An aspartate sitting on a strand among aromatic neighbors is the most distinctive residue of this site on YbeY, an endoribonuclease from Alphaproteobacteria. The binder is an 89-residue miniprotein. Every structure and binding effect described here comes from prediction, and none from measurement.

Target sequence: MKKTIEATYYSQSKKWPRRLPKIRLIGKKVIRIMKNYFNNNSEFNLNIILSDKKKIKELNKKYKKKYKDTDVLTFVSQISNKYVGKILYCDIFFSIETIESFIKNKNISLYDHFTHLLVHSLLHINGYKHKNLNEFKKMKKQEIKILKQLSIEDPYKIDV

Starting binder: SDDDEAAREVLELPGNPADPDARLQLVIRNPAGRIVRRIPSEPVPVDEFPALAERVRRELEAEGSPRAERLLALLEAIVENVANVRLVN

Folding the sequences together gives this model.
Amino acid sequence: MKKTIEATYYSQSKKWPRRLPKIRLIGKKVIRIMKNYFNNNSEFNLNIILSDKKKIKELNKKYKKKYKDTDVLTFVSQISNKYVGKILYCDIFFSIETIESFIKNKNISLYDHFTHLLVHSLLHINGYKHKNLNEFKKMKKQEIKILKQLSIEDPYKIDV
Amino acid sequence: SDDDEAAREVLELPGNPADPDARLQLVIRNPAGRIVRRIPSEPVPVDEFPALAERVRRELEAEGSPRAERLLALLEAIVENVANVRLVN
Repeated sequence: MKKTIEATYYSQSKKWPRRLPKIRLIGKKVIRIMKNYFNNNSEFNLNIILSDKKKIKELNKKYKKKYKDTDVLTFVSQISNKYVGKILYCDIFFSIETIESFIKNKNISLYDHFTHLLVHSLLHINGYKHKNLNEFKKMKKQEIKILKQLSIEDPYKIDV
Repeated sequence: SDDDEAAREVLELPGNPADPDARLQLVIRNPAGRIVRRIPSEPVPVDEFPALAERVRRELEAEGSPRAERLLALLEAIVENVANVRLVN
């Protein structure tokens, strides 16, 4: 089966087109640079949901049983059978308010932080984790490498 | 031909089943990528998807054709996918 990575964009807040009008170009560039991170034997259907704090709280309640603000949540499911091969469905929800709060009083643009979160989510989709120090270092190294190719400064040199 | 196109039709579930506010509709596409059927004609809430899937399953089982066998396998995979959505971060 030929590898395919398709991305579809949904906006759930008017702030997104106003604050970051070139999101589709960002997404296309990130996916291109990260192409070799994706499994060659799978099709990937990415849903990029440009959402808000209310939706993220609702999702946290449903799936994590916690009421915390987070800036991104990533969901994966897959199908695999003899007729279609392996297809991963990935839903990535971004909270505009949580992202805005994070960058406030920091020398980090909305563009740079959103791009970092997208790279982070795509690494998760492709098996990277950060549950322990060794996994965190491996994932961090890849994030820095990818962001450099996007002309984005190492986010871990900025007060995190 | 039309018979060849029907044999290569695919069943899909556009949308975001992880979202509890999603409205869902199954679609059948031909090889040219055109939607040839929407099921049901109006999208339904996420919690109604199991009943929708059961109706489509019974219709495909009753048809019994090679086309229906392919679409049924796709439907079963979609049902499993919706049931097993998982958070990864």

That aspartate is the target's Asp91, and its neighbors include Phe75 and Phe93. The starting binder touches the target through a loop spanning positions 16 to 21, its second helix, and its C-terminal tail.

Do aspartate 19 to tyrosine and aspartate 21 to glutamine impair predicted binding?

Result: Yes, binding is impaired. Both of the binder's loop aspartates form salt bridges with the target's Lys55, and Asp19 also hydrogen-bonds to Gln12. The variant cannot be placed reliably. Losing these charges plausibly outweighs any relief from repulsion by the target's Glu58. The starting design remains the current lead.

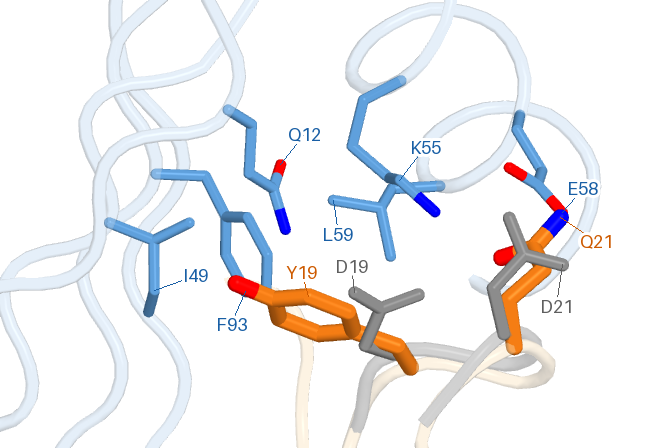
Aspartate 19 to tyrosine and aspartate 21 to glutamine, overlaid on the earlier pose near the target's Gln12, Lys55 and Glu58, with old side chains gray, new ones orange and target residues blue. Dashes in these pictures mark polar contacts in a single prediction; the description keeps to bonds found in a majority of the models.

Does a variant with isoleucine 78 to alanine, arginine 86 to tryptophan, leucine 87 to serine and asparagine 89 to phenylalanine retain less predicted affinity?

Result: Yes, it retains less, and is dropped. In the lead's tail, Arg86 pairs backbones with the target's Val76, Leu87 rests against Lys64, Leu73 and Phe75, and Asn89 touches Leu73. Helical Ile78 only grazes the target. No dependable pose emerges, and a small polar serine replacing leucine is one suspect among several.

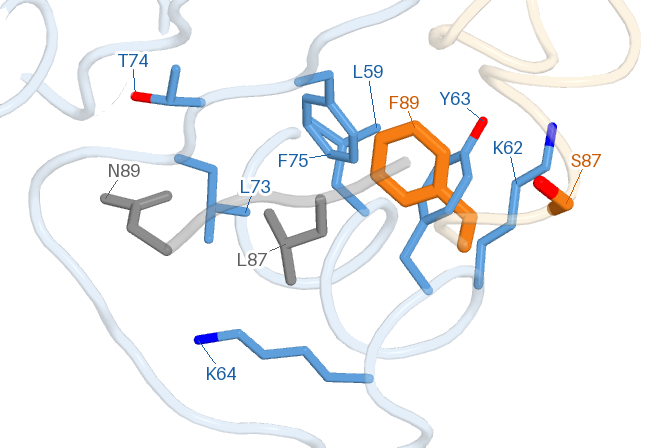
Asparagine 89 to phenylalanine and leucine 87 to serine, overlaid on the earlier pose beside the target's Lys64, Leu73 and Phe75.

Say we engineer aspartate 19 to glutamate and alanine 77 to lysine into the binder. Gain, loss, or no real change in predicted binding?

Result: Loss, so the lead stands. Glutamate keeps the charge of Asp19, but may be too long to meet the target's Gln12 and Lys55 in the same way. Lysine puts a charge where helical Ala77 touches the target's hydrophobic Ile79. With the pose uncertain, either could be responsible.

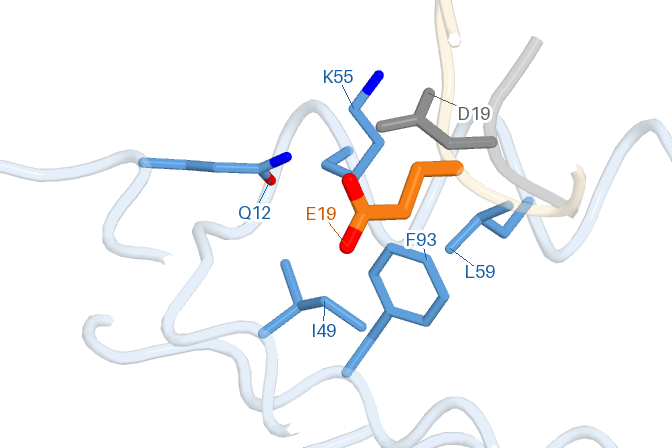
Aspartate 19 to glutamate, overlaid on the earlier pose near the target's Gln12, Lys55 and Phe93.

Is the target predicted to be bound less tightly after glutamate 69 to arginine, alanine 77 to aspartate, isoleucine 78 to histidine and leucine 87 to threonine?

Result: Yes, less tightly, and the variant is set aside. The binder's Glu69 and Ile78 are marginal contacts in the lead. The other substitutions bring polar groups to the target's Ile79 and its Leu73 and Phe75 patch. That mismatch is a reasonable guess, though no trustworthy pose supports it.

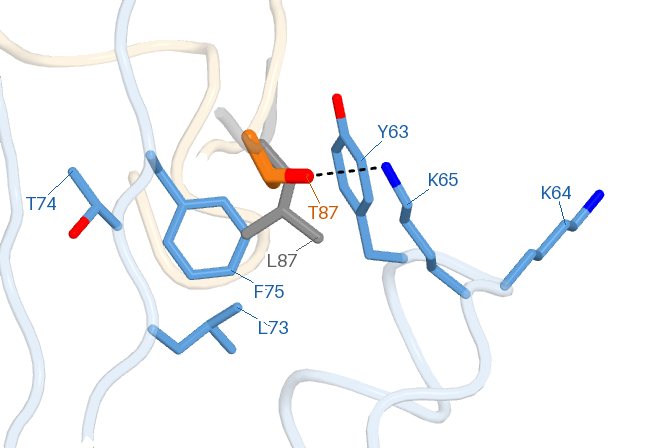
Leucine 87 to threonine beside the target's Lys64, Leu73 and Phe75.

Do asparagine 16 to isoleucine and valine 85 to arginine impair modelled binding?

Result: No, they improve it, and this variant becomes the current lead. The binder's Asn16 hydrogen-bonds to the target's Asn47 and touches Ile49, whereas Ile16 spreads across Tyr10, Ile49, Asp91 and Phe93. Next door, the binder's Gly15 gains backbone hydrogen bonds to the target's Tyr10 and Asn47. Arg85 gives up valine's packing against the target's Phe75 and Ser77 and makes only glancing contact. Hydrophobic burial at position 16 looks the likelier cause, but it is not tested alone.

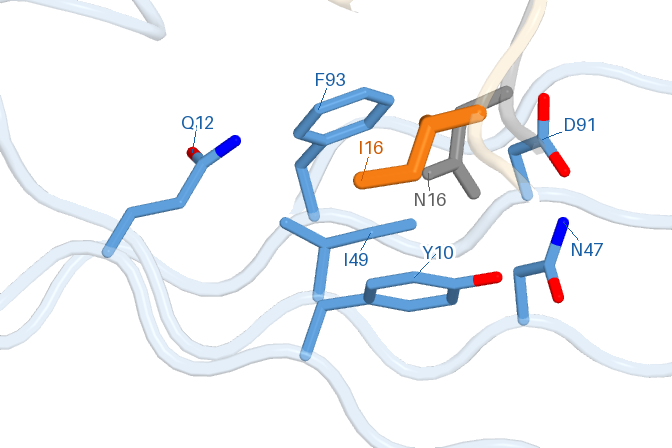
Asparagine 16 to isoleucine among the target's Tyr10, Asn47, Ile49 and Phe93.

Does a variant with proline 17 to phenylalanine, aspartate 19 to asparagine, arginine 86 to asparagine and asparagine 89 to leucine retain less predicted affinity than the current lead?

Result: Yes, far less, and it is discarded. Asparagine at 19 cannot form the salt bridge to the target's Lys55, and leucine at 89 cannot supply the lead's side-chain hydrogen bond to Lys65. The binder's Pro17 makes little contact but may stiffen the loop, while Arg86 pairs through its backbone. The pose is too uncertain to divide the blame.

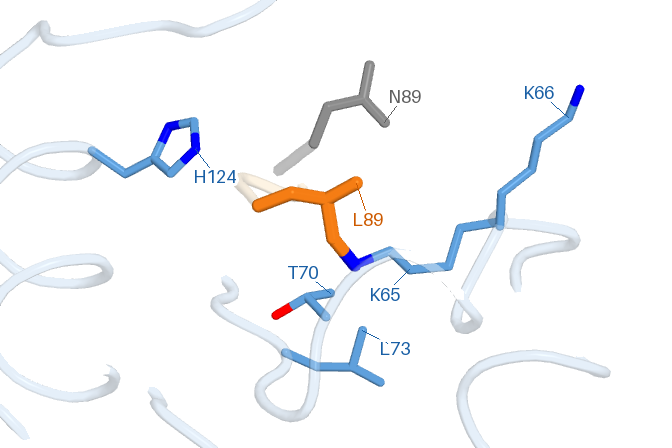
Asparagine 89 to leucine near the target's Lys65, Leu73 and His124.

Say we introduce alanine 18 to glutamate and leucine 87 to arginine. Predicted gain, loss, or no real change?

Result: A large loss, leaving the lead unchanged. The binder's Ala18 nestles against the target's Phe75, Asp91 and Phe93, where glutamate would add bulk and a like charge. Arginine at 87 would bring positive charge to a hydrophobic contact beside the target's Lys65. Both explanations are inferences, since no convincing pose is found.

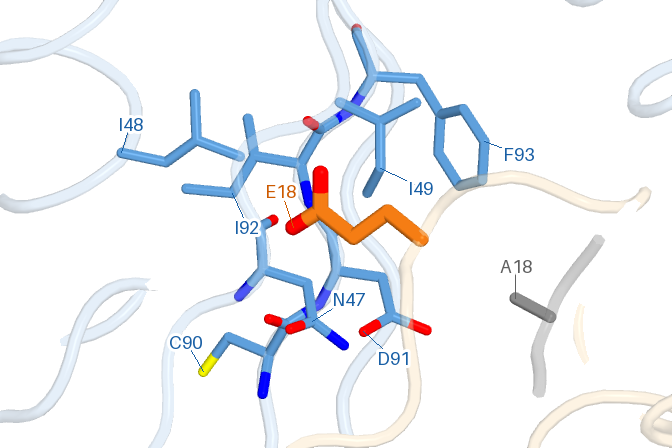
Alanine 18 to glutamate, overlaid on the earlier pose near the target's Asp91 and Phe93.

Is the target expected to be bound less tightly after glycine 15 to serine and isoleucine 16 to glutamine?

Result: Yes, less tightly, so neither is kept. Ser15 hydrogen-bonds to the target's Asn47, but glycine's backbone bonds to Tyr10 and Asn47 disappear. Gln16 merely brushes the surface where isoleucine lies snugly, and the binder's Ala18 loses its packing on Asp91 and Phe93. This fits a preference for a nonpolar residue at 16, although serine may contribute.

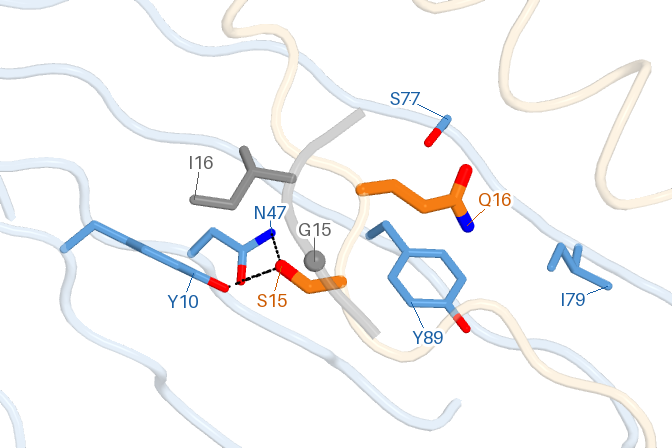
Isoleucine 16 to glutamine and glycine 15 to serine, with the old binder overlaid on the new pose, near the target's Tyr10 and Asn47.

Do valine 88 to isoleucine and asparagine 89 to aspartate impair predicted binding?

Result: No, they improve it, giving a new lead. Ile88 keeps the backbone pairing with the target's Thr74 and extends its packing from Val76 to Thr74 and His124, probably helped by its extra carbon. Asp89 loses the hydrogen bond to the target's Lys65, but adds a backbone bond to His130 alongside the one to His124. Either substitution could carry the gain.

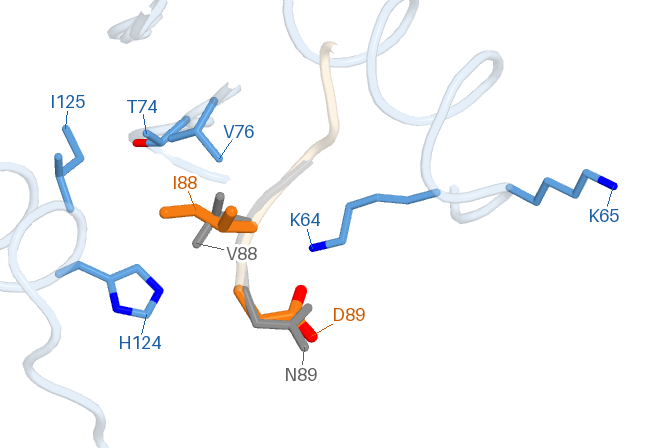
Valine 88 to isoleucine and asparagine 89 to aspartate near the target's Thr74, Val76 and His124.

Does the variant with glycine 15 to leucine and asparagine 81 to histidine retain less computed affinity?

Result: Yes, much less, and it goes no further. Helical His81 preserves asparagine's contacts with the target's Ser77, Ile79 and Tyr89, so those explain little. Leu15, however, loses the backbone bonds to Tyr10 and Asn47, and the binder's Arg85 loses a salt bridge it makes with the target's Asp91 in the current lead. As with serine, a side chain at 15 may hinder the backbone's close approach.

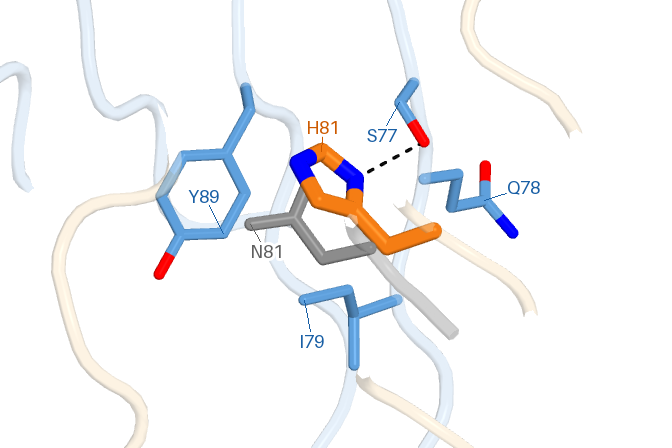
Asparagine 81 to histidine beside the target's Ser77, Ile79 and Tyr89.

Say we make alanine 18 to leucine and aspartate 89 to proline. Gain, loss, or no real change in the model?

Result: A large loss, and the lead holds. Leu18 packs against the target's Tyr63, Phe75 and Asp91, but the backbone hydrogen bond to Tyr63 is gone, and the neighboring binder residues lose packing, which suggests crowding. Pro89, lacking a backbone NH, loses the bonds to the target's His124 and His130.

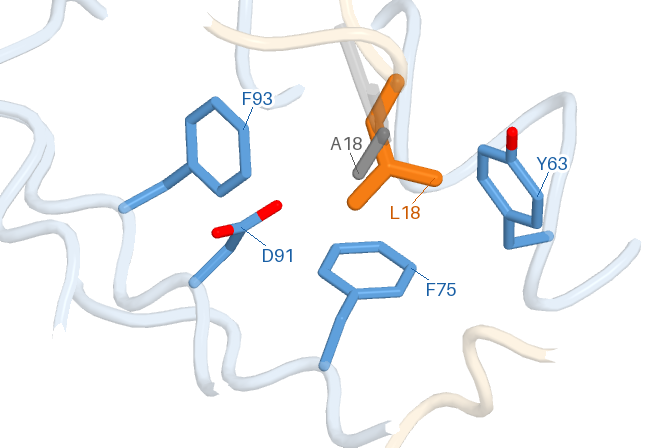
Alanine 18 to leucine among the target's Tyr63, Phe75, Asp91 and Phe93.

Is the target predicted to be bound less tightly after leucine 74 to tryptophan, alanine 77 to threonine, asparagine 81 to glutamine and arginine 85 to phenylalanine?

Result: Yes, far less tightly, so the variant is dropped. Trp74 and Thr77 add packing from the helix, against the target's Val84 and Ile79 respectively. But Gln81 loses the hydrogen bonds to Ser77, Phe85 trades the Asp91 salt bridge for nonpolar contact, and the binder's Gly15 loses its backbone bonds. Added bulk apparently fails to repay these polar losses.

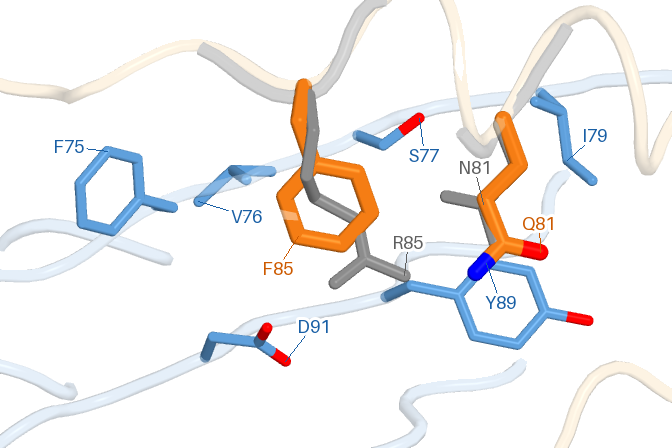
Arginine 85 to phenylalanine and asparagine 81 to glutamine near the target's Ser77, Tyr89 and Asp91.

Do aspartate 19 to glutamate and arginine 70 to serine impair modelled binding?

Result: Yes, severely, and neither is retained. Serine is probably too short to replace helical Arg70 against the target's Tyr83, and glutamate again lengthens the side chain facing Gln12 and Lys55. The variant has no reliable pose. Every replacement of Asp19 so far accompanies a loss, though always with other substitutions.

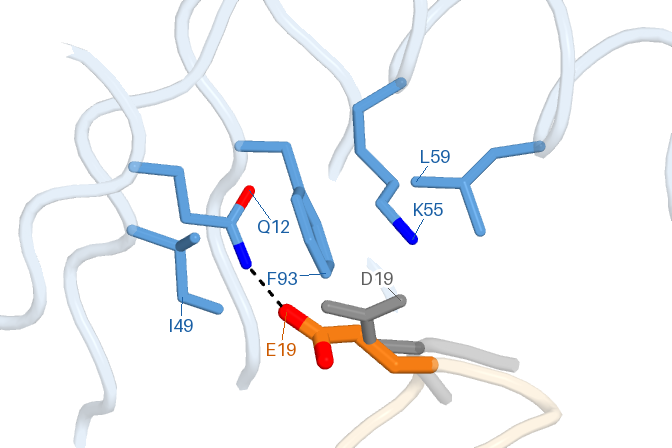
Aspartate 19 to glutamate near the target's Gln12, Lys55 and Phe93.

Does a variant with alanine 73 to leucine, glutamate 80 to leucine, leucine 87 to isoleucine and isoleucine 88 to lysine retain less predicted affinity?

Result: Yes, far less, and the lead stays. The helix substitutions alter contacts with the target's Tyr83 and Ile79. In the tail, isoleucine changes the shape presented to Leu73 and Phe75, while lysine puts a charge against Thr74, Val76 and His124. The tail may be poorly matched, but without a credible pose the cause remains open.

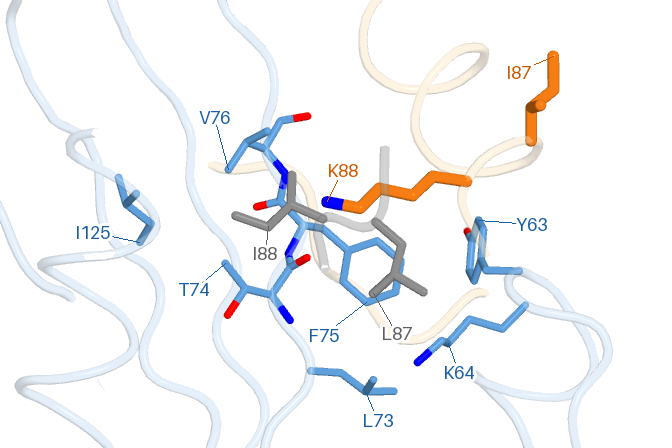
Leucine 87 to isoleucine and isoleucine 88 to lysine, overlaid on the earlier pose along the target's Leu73, Thr74, Phe75 and Val76.

Say we engineer in proline 14 to glutamate, alanine 18 to serine, arginine 37 to glutamate and asparagine 84 to threonine. Predicted gain, loss, or no real change?

Result: Gain, and the variant takes the lead. Ser18 keeps the backbone bond to the target's Tyr63 and, while giving up packing on Phe93, adds backbone and side-chain hydrogen bonds to Asp91. A small hydroxyl seems to suit this space better than leucine or glutamate. Thr84, on the helix, hydrogen-bonds to the target's Ser77 as the binder's Asn81 side chain lets go of it. The new strand glutamates make little or no contact. Ser18 and Thr84 are plausible contributors, but neither is isolated.

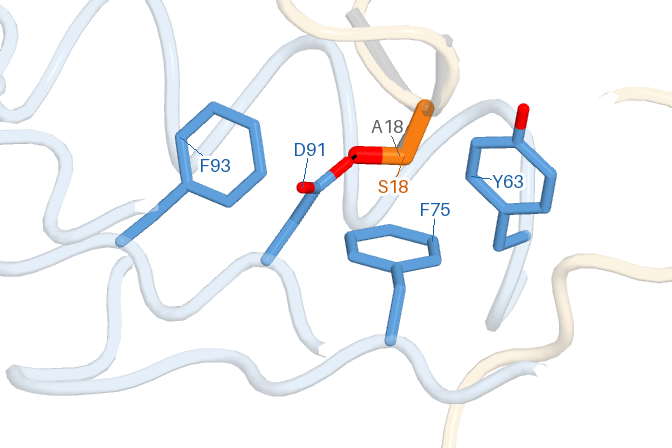
Alanine 18 to serine among the target's Tyr63, Phe75, Asp91 and Phe93.

This variant is the best overall, with a confidently modelled interface and far better predicted binding than the start. It carries Glu14, Ile16, Ser18, Glu37, Thr84, Arg85, Ile88 and Asp89.

Final binder: SDDDEAAREVLELEGIPSDPDARLQLVIRNPAGRIVERIPSEPVPVDEFPALAERVRRELEAEGSPRAERLLALLEAIVENVATRRLID

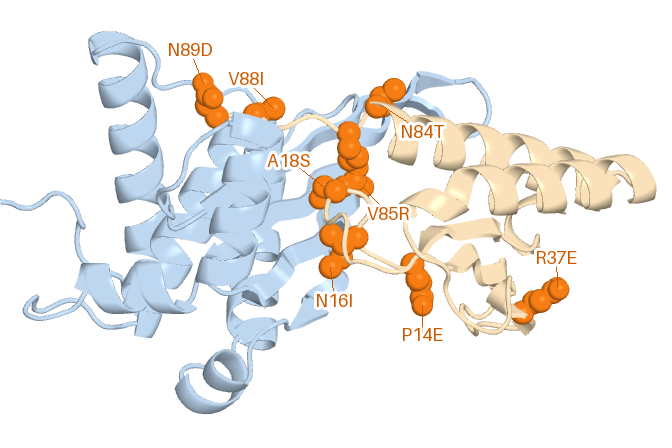
The final complex, with the target pale blue, the binder pale orange and side chains that differ from the start as orange spheres.

What does this target want? In the binder's loop, the predictions favor glycine at 15 for backbone bonds to the target's Tyr10 and Asn47, a hydrophobe at 16 over Ile49 and Phe93, a small hydrogen-bond donor at 18 facing Asp91, and aspartates at 19 and 21 for Lys55. Along the helix, they favor alanine at 77, with compact polar residues at 81 and 84 near the target's Ser77. In the tail, they favor arginine at 85 for Asp91, backbone pairing from 86 and 88 to Val76 and Thr74, leucine at 87 and isoleucine at 88.

They disfavor bulk at 15 or 18, replacing Asp19, charge at 77, and polar or charged side chains at 16, 87 or 88. Because the substitutions always come in groups, each preference remains an inference.